# A nanobody against a Paenibacillus serine/threonine protein kinase

The target is a Paenibacillus serine/threonine protein kinase, possibly just one domain of it: MEMFHFRGTADVIIARQRGRDIAKAIGFGLVDQTIVAYIISELAVKLHSPLSGRGYMVIRTIAGCREESKLGIEVRLFDQFHGLSRVQVSSLEKLVDDMDVIRDRAHGTVMTFRKWLVSPLHID

The starting binder is a 116-residue nanobody: EVQLQASGGGLVQAGGSLRLSCAASRSISFSGRRGWYRQAPGKQRELVASIRVNGRAYYPDSVKGRFAISRDNAENTVYLQMNSLKPEDTAVYYCNTRNANFRDFWGQGTQVTVSS

The site centers on an acidic target strand carrying D97, D98 and D100. Around it lie a helix bearing E93, a loop containing R66, E67 and E68, and a neighboring strand with R114 and W116. Numbering runs sequentially along each chain, without an antibody scheme. All structures and binding outcomes here are computed predictions, with no measured affinities behind them.

## The binding loops along the target's strands

Round 1 makes the substitution F30→L in the nanobody's CDR1, where the phenyl ring rests against target D100. Predicted binding is essentially unchanged, and the starting design remains the current lead. L30 makes no lasting contact with the target, which suggests that the original ring contributes little.

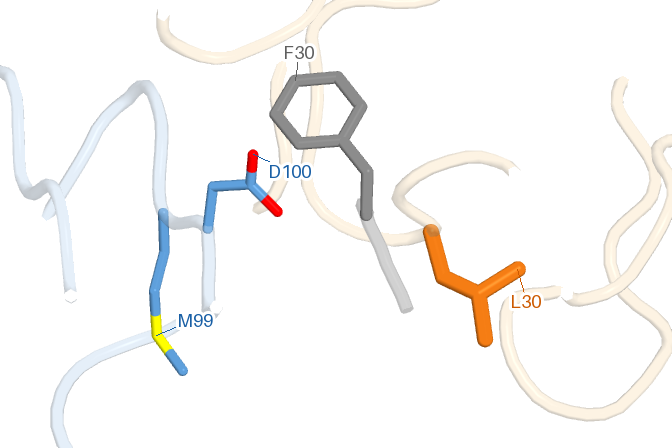
F30→L near target M99 and D100, with the old side chain gray, the new one orange and target residues blue. Each close-up shows one of several predicted models, with close polar atoms joined by dashes; the discussion ignores those that don't recur across predictions.

Round 2 tests R52→M in CDR2. The arginine forms salt bridges with target E68 and D98 and lies against D97 and D98. The variant is expected to be a weaker binder and is dropped. M52 retains only the packing on D97, so it probably surrenders the charge pairing without gaining anything in exchange.

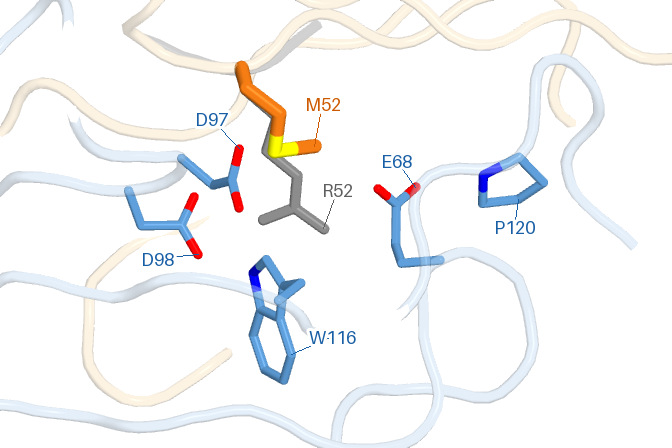
R52→M with target E68, D97, D98 and W116.

In round 3, N101→D alters a CDR3 residue that hydrogen-bonds to target R76. The score is about level, so the current lead stays. Although an aspartate could pair with arginine, D101 only grazes target R76 and R114. This contact seems to matter little.

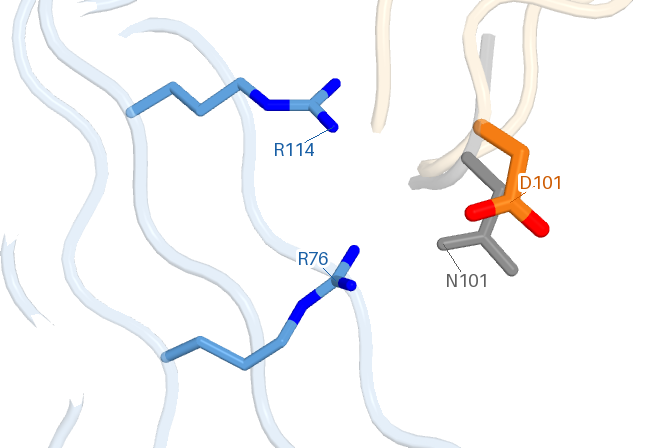
N101→D beside target R76 and R114.

## The E68 loop and the strand edge

Round 4 combines R33→N/S50→Y. Both original residues engage target E68, R33 from CDR1 through a salt bridge and packing, and S50 from CDR2 through a hydrogen bond. Predicted binding is much weaker, and the pair is discarded. The model cannot place this variant reliably. Lost charge and crowding by tyrosine are both plausible causes.

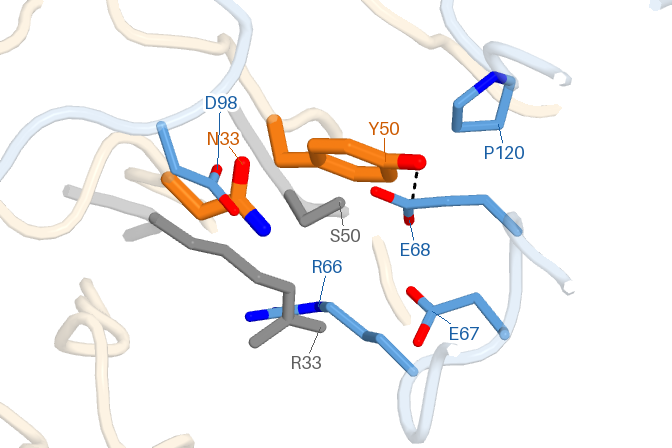
R33→N/S50→Y with target R66, E67, E68 and D98.

Round 5 brings S31→G/V53→Y. S31 in CDR1 brushes target M99 and D100, while V53 in CDR2 nestles against E93, V96, D97 and D98 and makes a backbone hydrogen bond with D97. The result is inferior by the score and is set aside. No dependable pose emerges. Tyrosine may be too large for the valine's space, though glycine could also loosen CDR1.

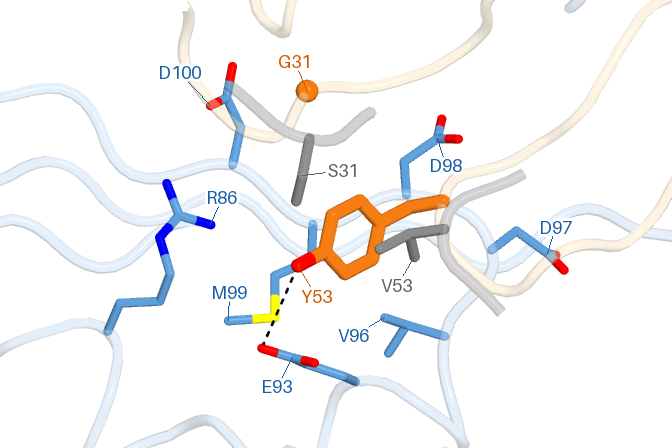
S31→G/V53→Y among target E93 and V96 through D100.

Round 6 tries V53→S/A57→K, changing the same packed valine and a CDR2 alanine with no stable target contact. This variant is expected to be a far weaker binder, and the current lead holds. Its placement is uncertain. Serine offers less nonpolar surface than valine, a likely cost, but the lysine's effect cannot be separated out.

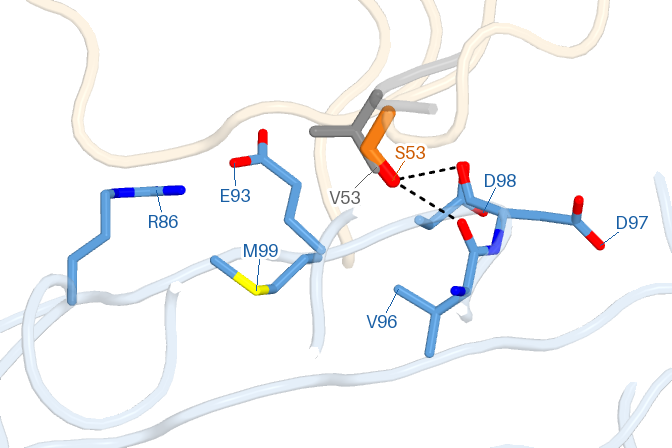
V53→S near target E93, V96, D97 and D98.

With R52→W, round 7 returns to the arginine that bridges target E68 and D98. Predicted binding is weaker, so the arginine stays. W52 packs against target E68, D97, D98 and W116, but apparently the bulky indole does not fit well enough to repay the lost salt bridges.

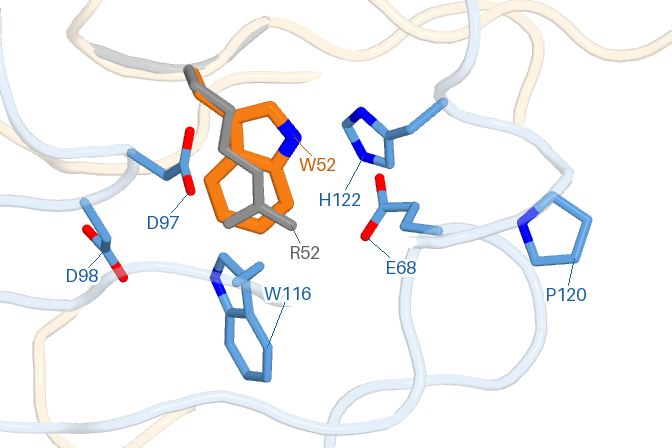
R52→W with target E68, D97, D98 and W116.

Round 8 makes R33→L alone, replacing the other arginine paired with target E68. By the score it is inferior, and it is not kept. L33 hardly reaches E68 or D98, and the hydrogen bond from binder S50 to E68 also disappears. This acidic patch appears to favor a long, positive side chain at position 33.

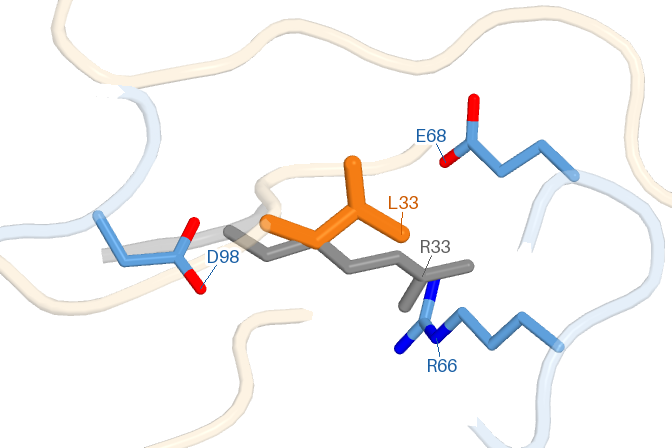
R33→L facing target R66, E68 and D98.

## CDR2 and its neighbors

Round 9 pairs I28→G/N54→G. I28 in CDR1 has no persistent target contact. N54 in CDR2 packs on target K94 and V96 and hydrogen-bonds to D97 and the V96 backbone. The variant is expected to be a stronger binder and becomes the current lead, carrying both glycines forward.

G54 now bonds backbone to backbone with target V96, and binder S31 does likewise with M99. Binder F30 gains packing on target D98, and R52 on W116, while CDR3 loses contacts with target R76, D100 and T112. Glycine's flexibility may let the loops settle closer to the strand edge, though neither substitution can be credited alone.

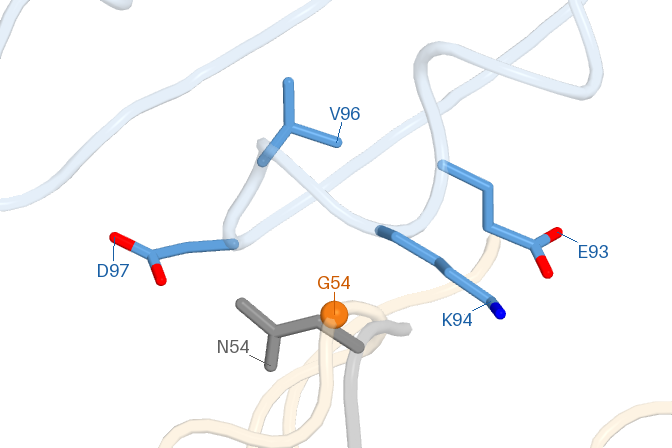
N54→G beside target E93, K94, V96 and D97.

Round 10 introduces S50→P/R56→A in CDR2. S50 hydrogen-bonds to target E68. In the current lead, R56 forms a salt bridge with target D97, bonds to the W116 backbone and leans on V118. Predicted binding is far weaker, and both substitutions are dropped. No trustworthy complex is obtained. Alanine cannot supply the arginine's interactions, and proline may distort the nanobody's own strand.

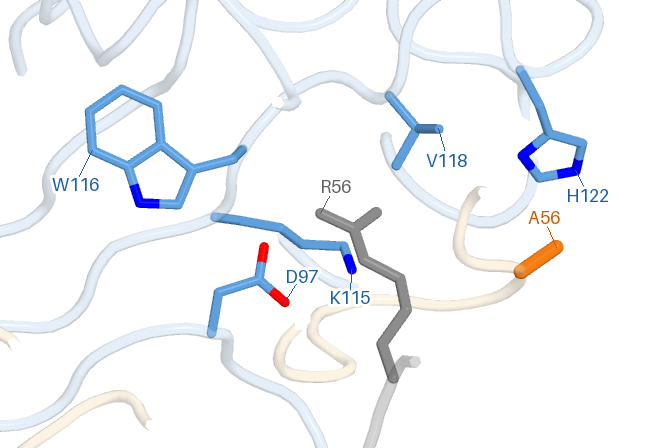
R56→A, with the variant overlaid on the earlier design's pose, near target D97, K115, W116 and V118.

Round 11 tests Y59→I, at a CDR2 position that makes no steady contact with the target. The variant is inferior by the score and is left behind. I59 makes none either, yet binder R33, Y37 and R98 all lose polar contacts with target E67. Meanwhile, binder D104 pairs with target R66, and binder R98 approaches that same positive charge. The effect seems indirect, and the contacts do not reveal how it arises.

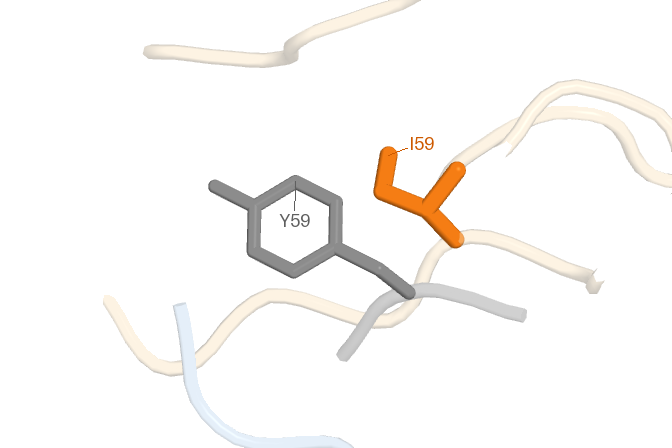
Y59→I, with no target residue close enough to be drawn.

In round 12 the substitutions are F30→H/Y58→K. F30 now packs on target D98 and D100, with a backbone hydrogen bond to D100, while Y58 in CDR2 skims E68, H122 and D124. A much weaker binder is expected, so the current lead stands. The model finds no convincing pose. Replacing two large aromatic groups with more polar ones may sacrifice packing, but their shares are unknown.

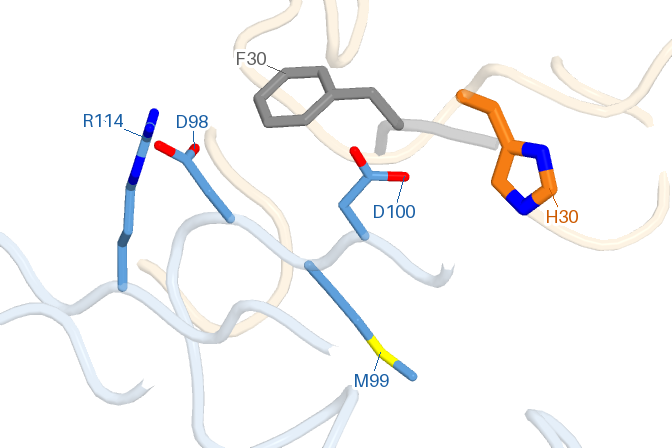
F30→H, with the variant overlaid on the earlier design's pose, beside target D98, M99, D100 and R114.

Round 13 applies R33→N/V53→I. Here R33 forms salt bridges with target E67 and E68, and V53 still sits against E93 and V96 through D98. The pair is far inferior by the score and is rejected. Its binding geometry is unresolved. Losing the charge fits the result of round 8, and the slightly larger isoleucine may add a penalty.

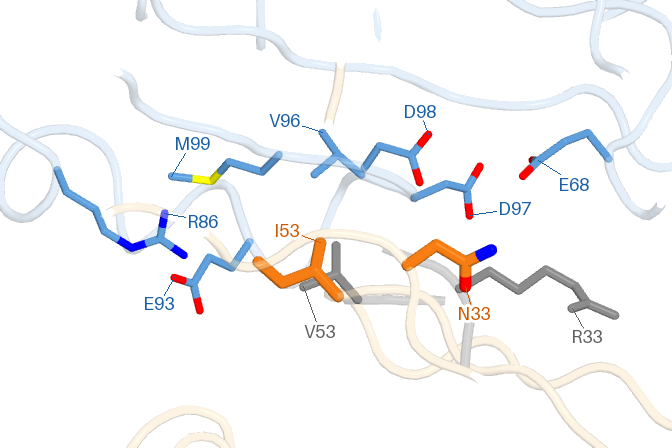
R33→N/V53→I with target E68, E93, V96, D97 and D98.

Round 14 tries V53→M/R56→Y, replacing the valine on the strand edge and the arginine that reaches target D97, W116 and V118. Predicted binding is again much weaker, leaving the current lead in place. There is no reliable pose to inspect. Methionine may overfill the valine's space, and tyrosine cannot form the salt bridge; either could be responsible.

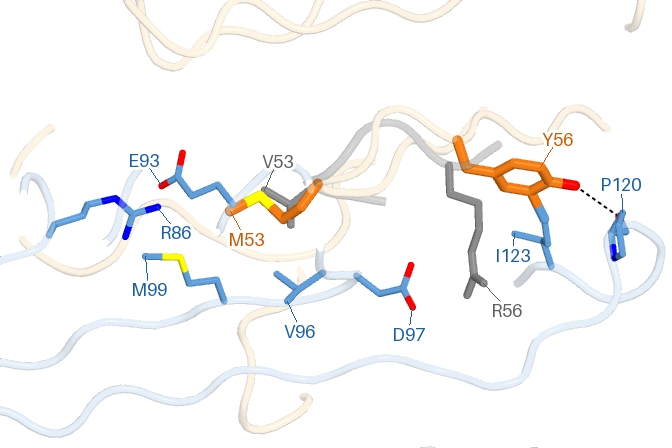
V53→M/R56→Y near target E93, V96, D97 and I123.

## The strand face and the surface around W116

Round 15 makes F30→W, changing the ring that lies on target D98 and D100. Predicted binding is stronger, and this variant becomes the current lead. W30 preserves those contacts and the backbone bond to D100, while extending to target T112 and R114. The broader ring probably helps by spanning both strands. Elsewhere, binder R98 gains a salt bridge to target E68 and binder F102 meets C65, although some contacts lapse, including the bond from binder S50 to E68.

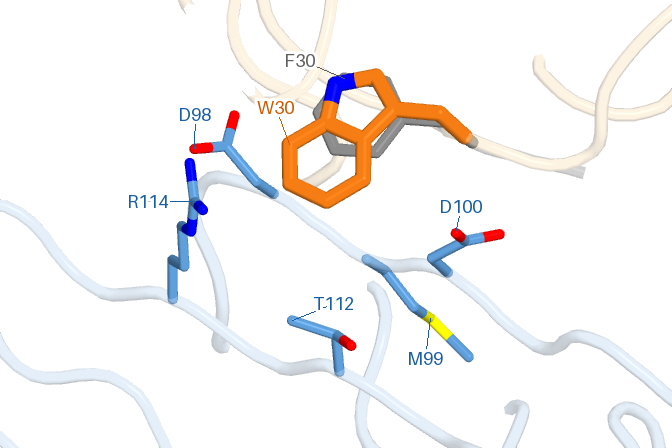
F30→W against target D98, D100, T112 and R114.

Round 16 combines R52→S/A100→V. R52 pairs with target E68 and D98 and packs on D97, while A100 in CDR3 bonds through its backbone to target R114. The variant is far inferior by the score and is not adopted. S52 hydrogen-bonds to D97 and packs on it, but both salt bridges are gone. V100 keeps its backbone bond and touches target D100, while binder W30 loses contact with R114. Serine likely offers too little in return, and valine may also disturb the tryptophan.

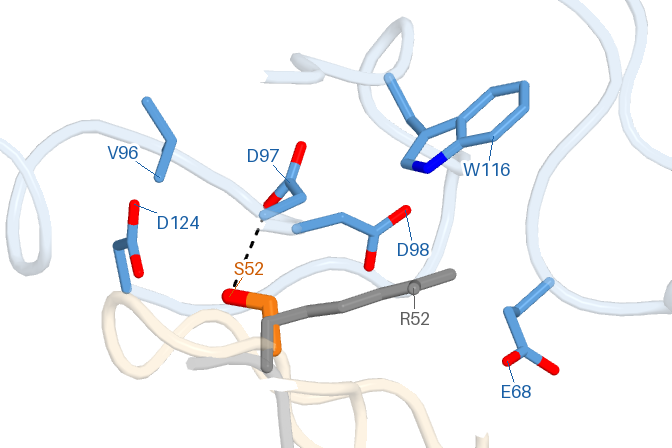
R52→S with target E68, D97, D98 and W116.

Round 17 tests G28→I/V53→I, restoring isoleucine where glycine has no lasting target contact and enlarging the valine packed against target E93 and V96 through D98. The variant is expected to be a much weaker binder, and the current lead is retained. Its pose is uncertain. Isoleucine at 53 is shared with round 13, suggesting a tight space, although CDR1 may also need its glycine.

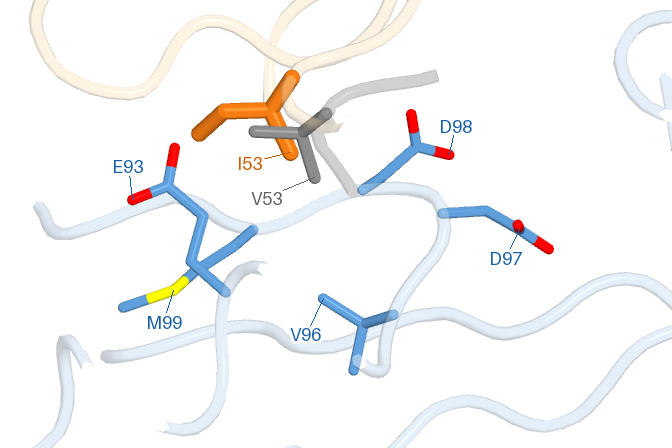
V53→I beside target E93 and V96 through M99.

Round 18 makes S31→R/R52→F. S31 hydrogen-bonds to target R86 and to the M99 backbone, while R52 bridges E68 and D98 and packs on D97. This pair is superior by the score and becomes the current lead.

R31 keeps the backbone bond and forms a salt bridge with target E93, despite lying near positive R86. F52 packs against target C65, E68, D97, W116 and V118. Binder R33 gains packing on target R66 and E68, while binder R98 loses its salt bridges to E67 and E68. Phenylalanine may fit here better than methionine, tryptophan or serine, or R31 may offset a cost at 52. Neither substitution is tested alone.

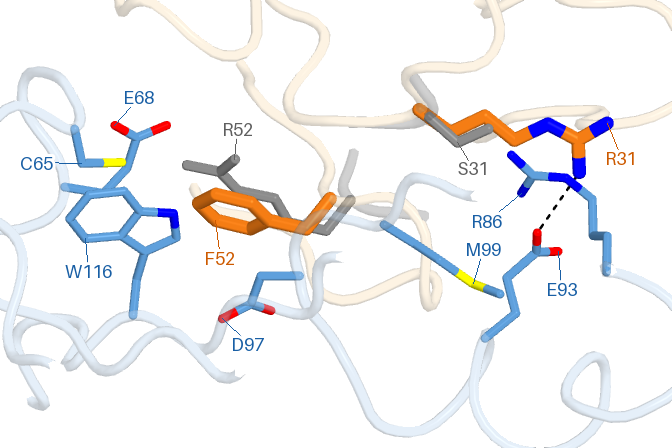
S31→R/R52→F with target C65, E68, R86, E93, D97 and W116.

## The whole interface

The best design overall carries I28→G/F30→W/S31→R/R52→F/N54→G. It is expected to be a far stronger binder than the starting nanobody, and its interface is modelled with confidence.

Its sequence is: EVQLQASGGGLVQAGGSLRLSCAASRSGSWRGRRGWYRQAPGKQRELVASIFVGGRAYYPDSVKGRFAISRDNAENTVYLQMNSLKPEDTAVYYCNTRNANFRDFWGQGTQVTVSS

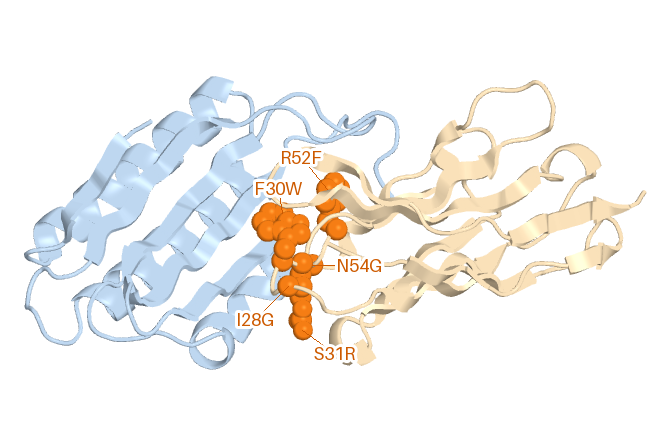
The final complex, with the target pale blue, the binder pale orange and side chains that differ from the start as orange spheres.

The predictions favor a binder that follows the target's acidic strand with backbone hydrogen bonds, from binder positions 30, 31, 53 and 54 to target D100, M99, D97 and V96, respectively. They favor a broad aromatic ring at 30, where tryptophan reaches target R114, and a compact valine at 53. Every variant replacing that valine has weaker predicted binding, though each also carries another substitution. Glycines at 28 and 54 are supported as a pair.

Around the strand, the predictions favor positive side chains facing acids: binder R33 at target E67 and E68 and, on less direct evidence, R56 at D97. Position 52 suits either arginine, pairing with E68 and D98, or phenylalanine, packing toward W116 and V118, with the latter supported only alongside R31 reaching target E93.

The changes to avoid, by these predictions, are removing the charge at 33, resizing 53, placing methionine or tryptophan alone at 52, and replacing binder Y59 with isoleucine, which is costly even without direct target contact.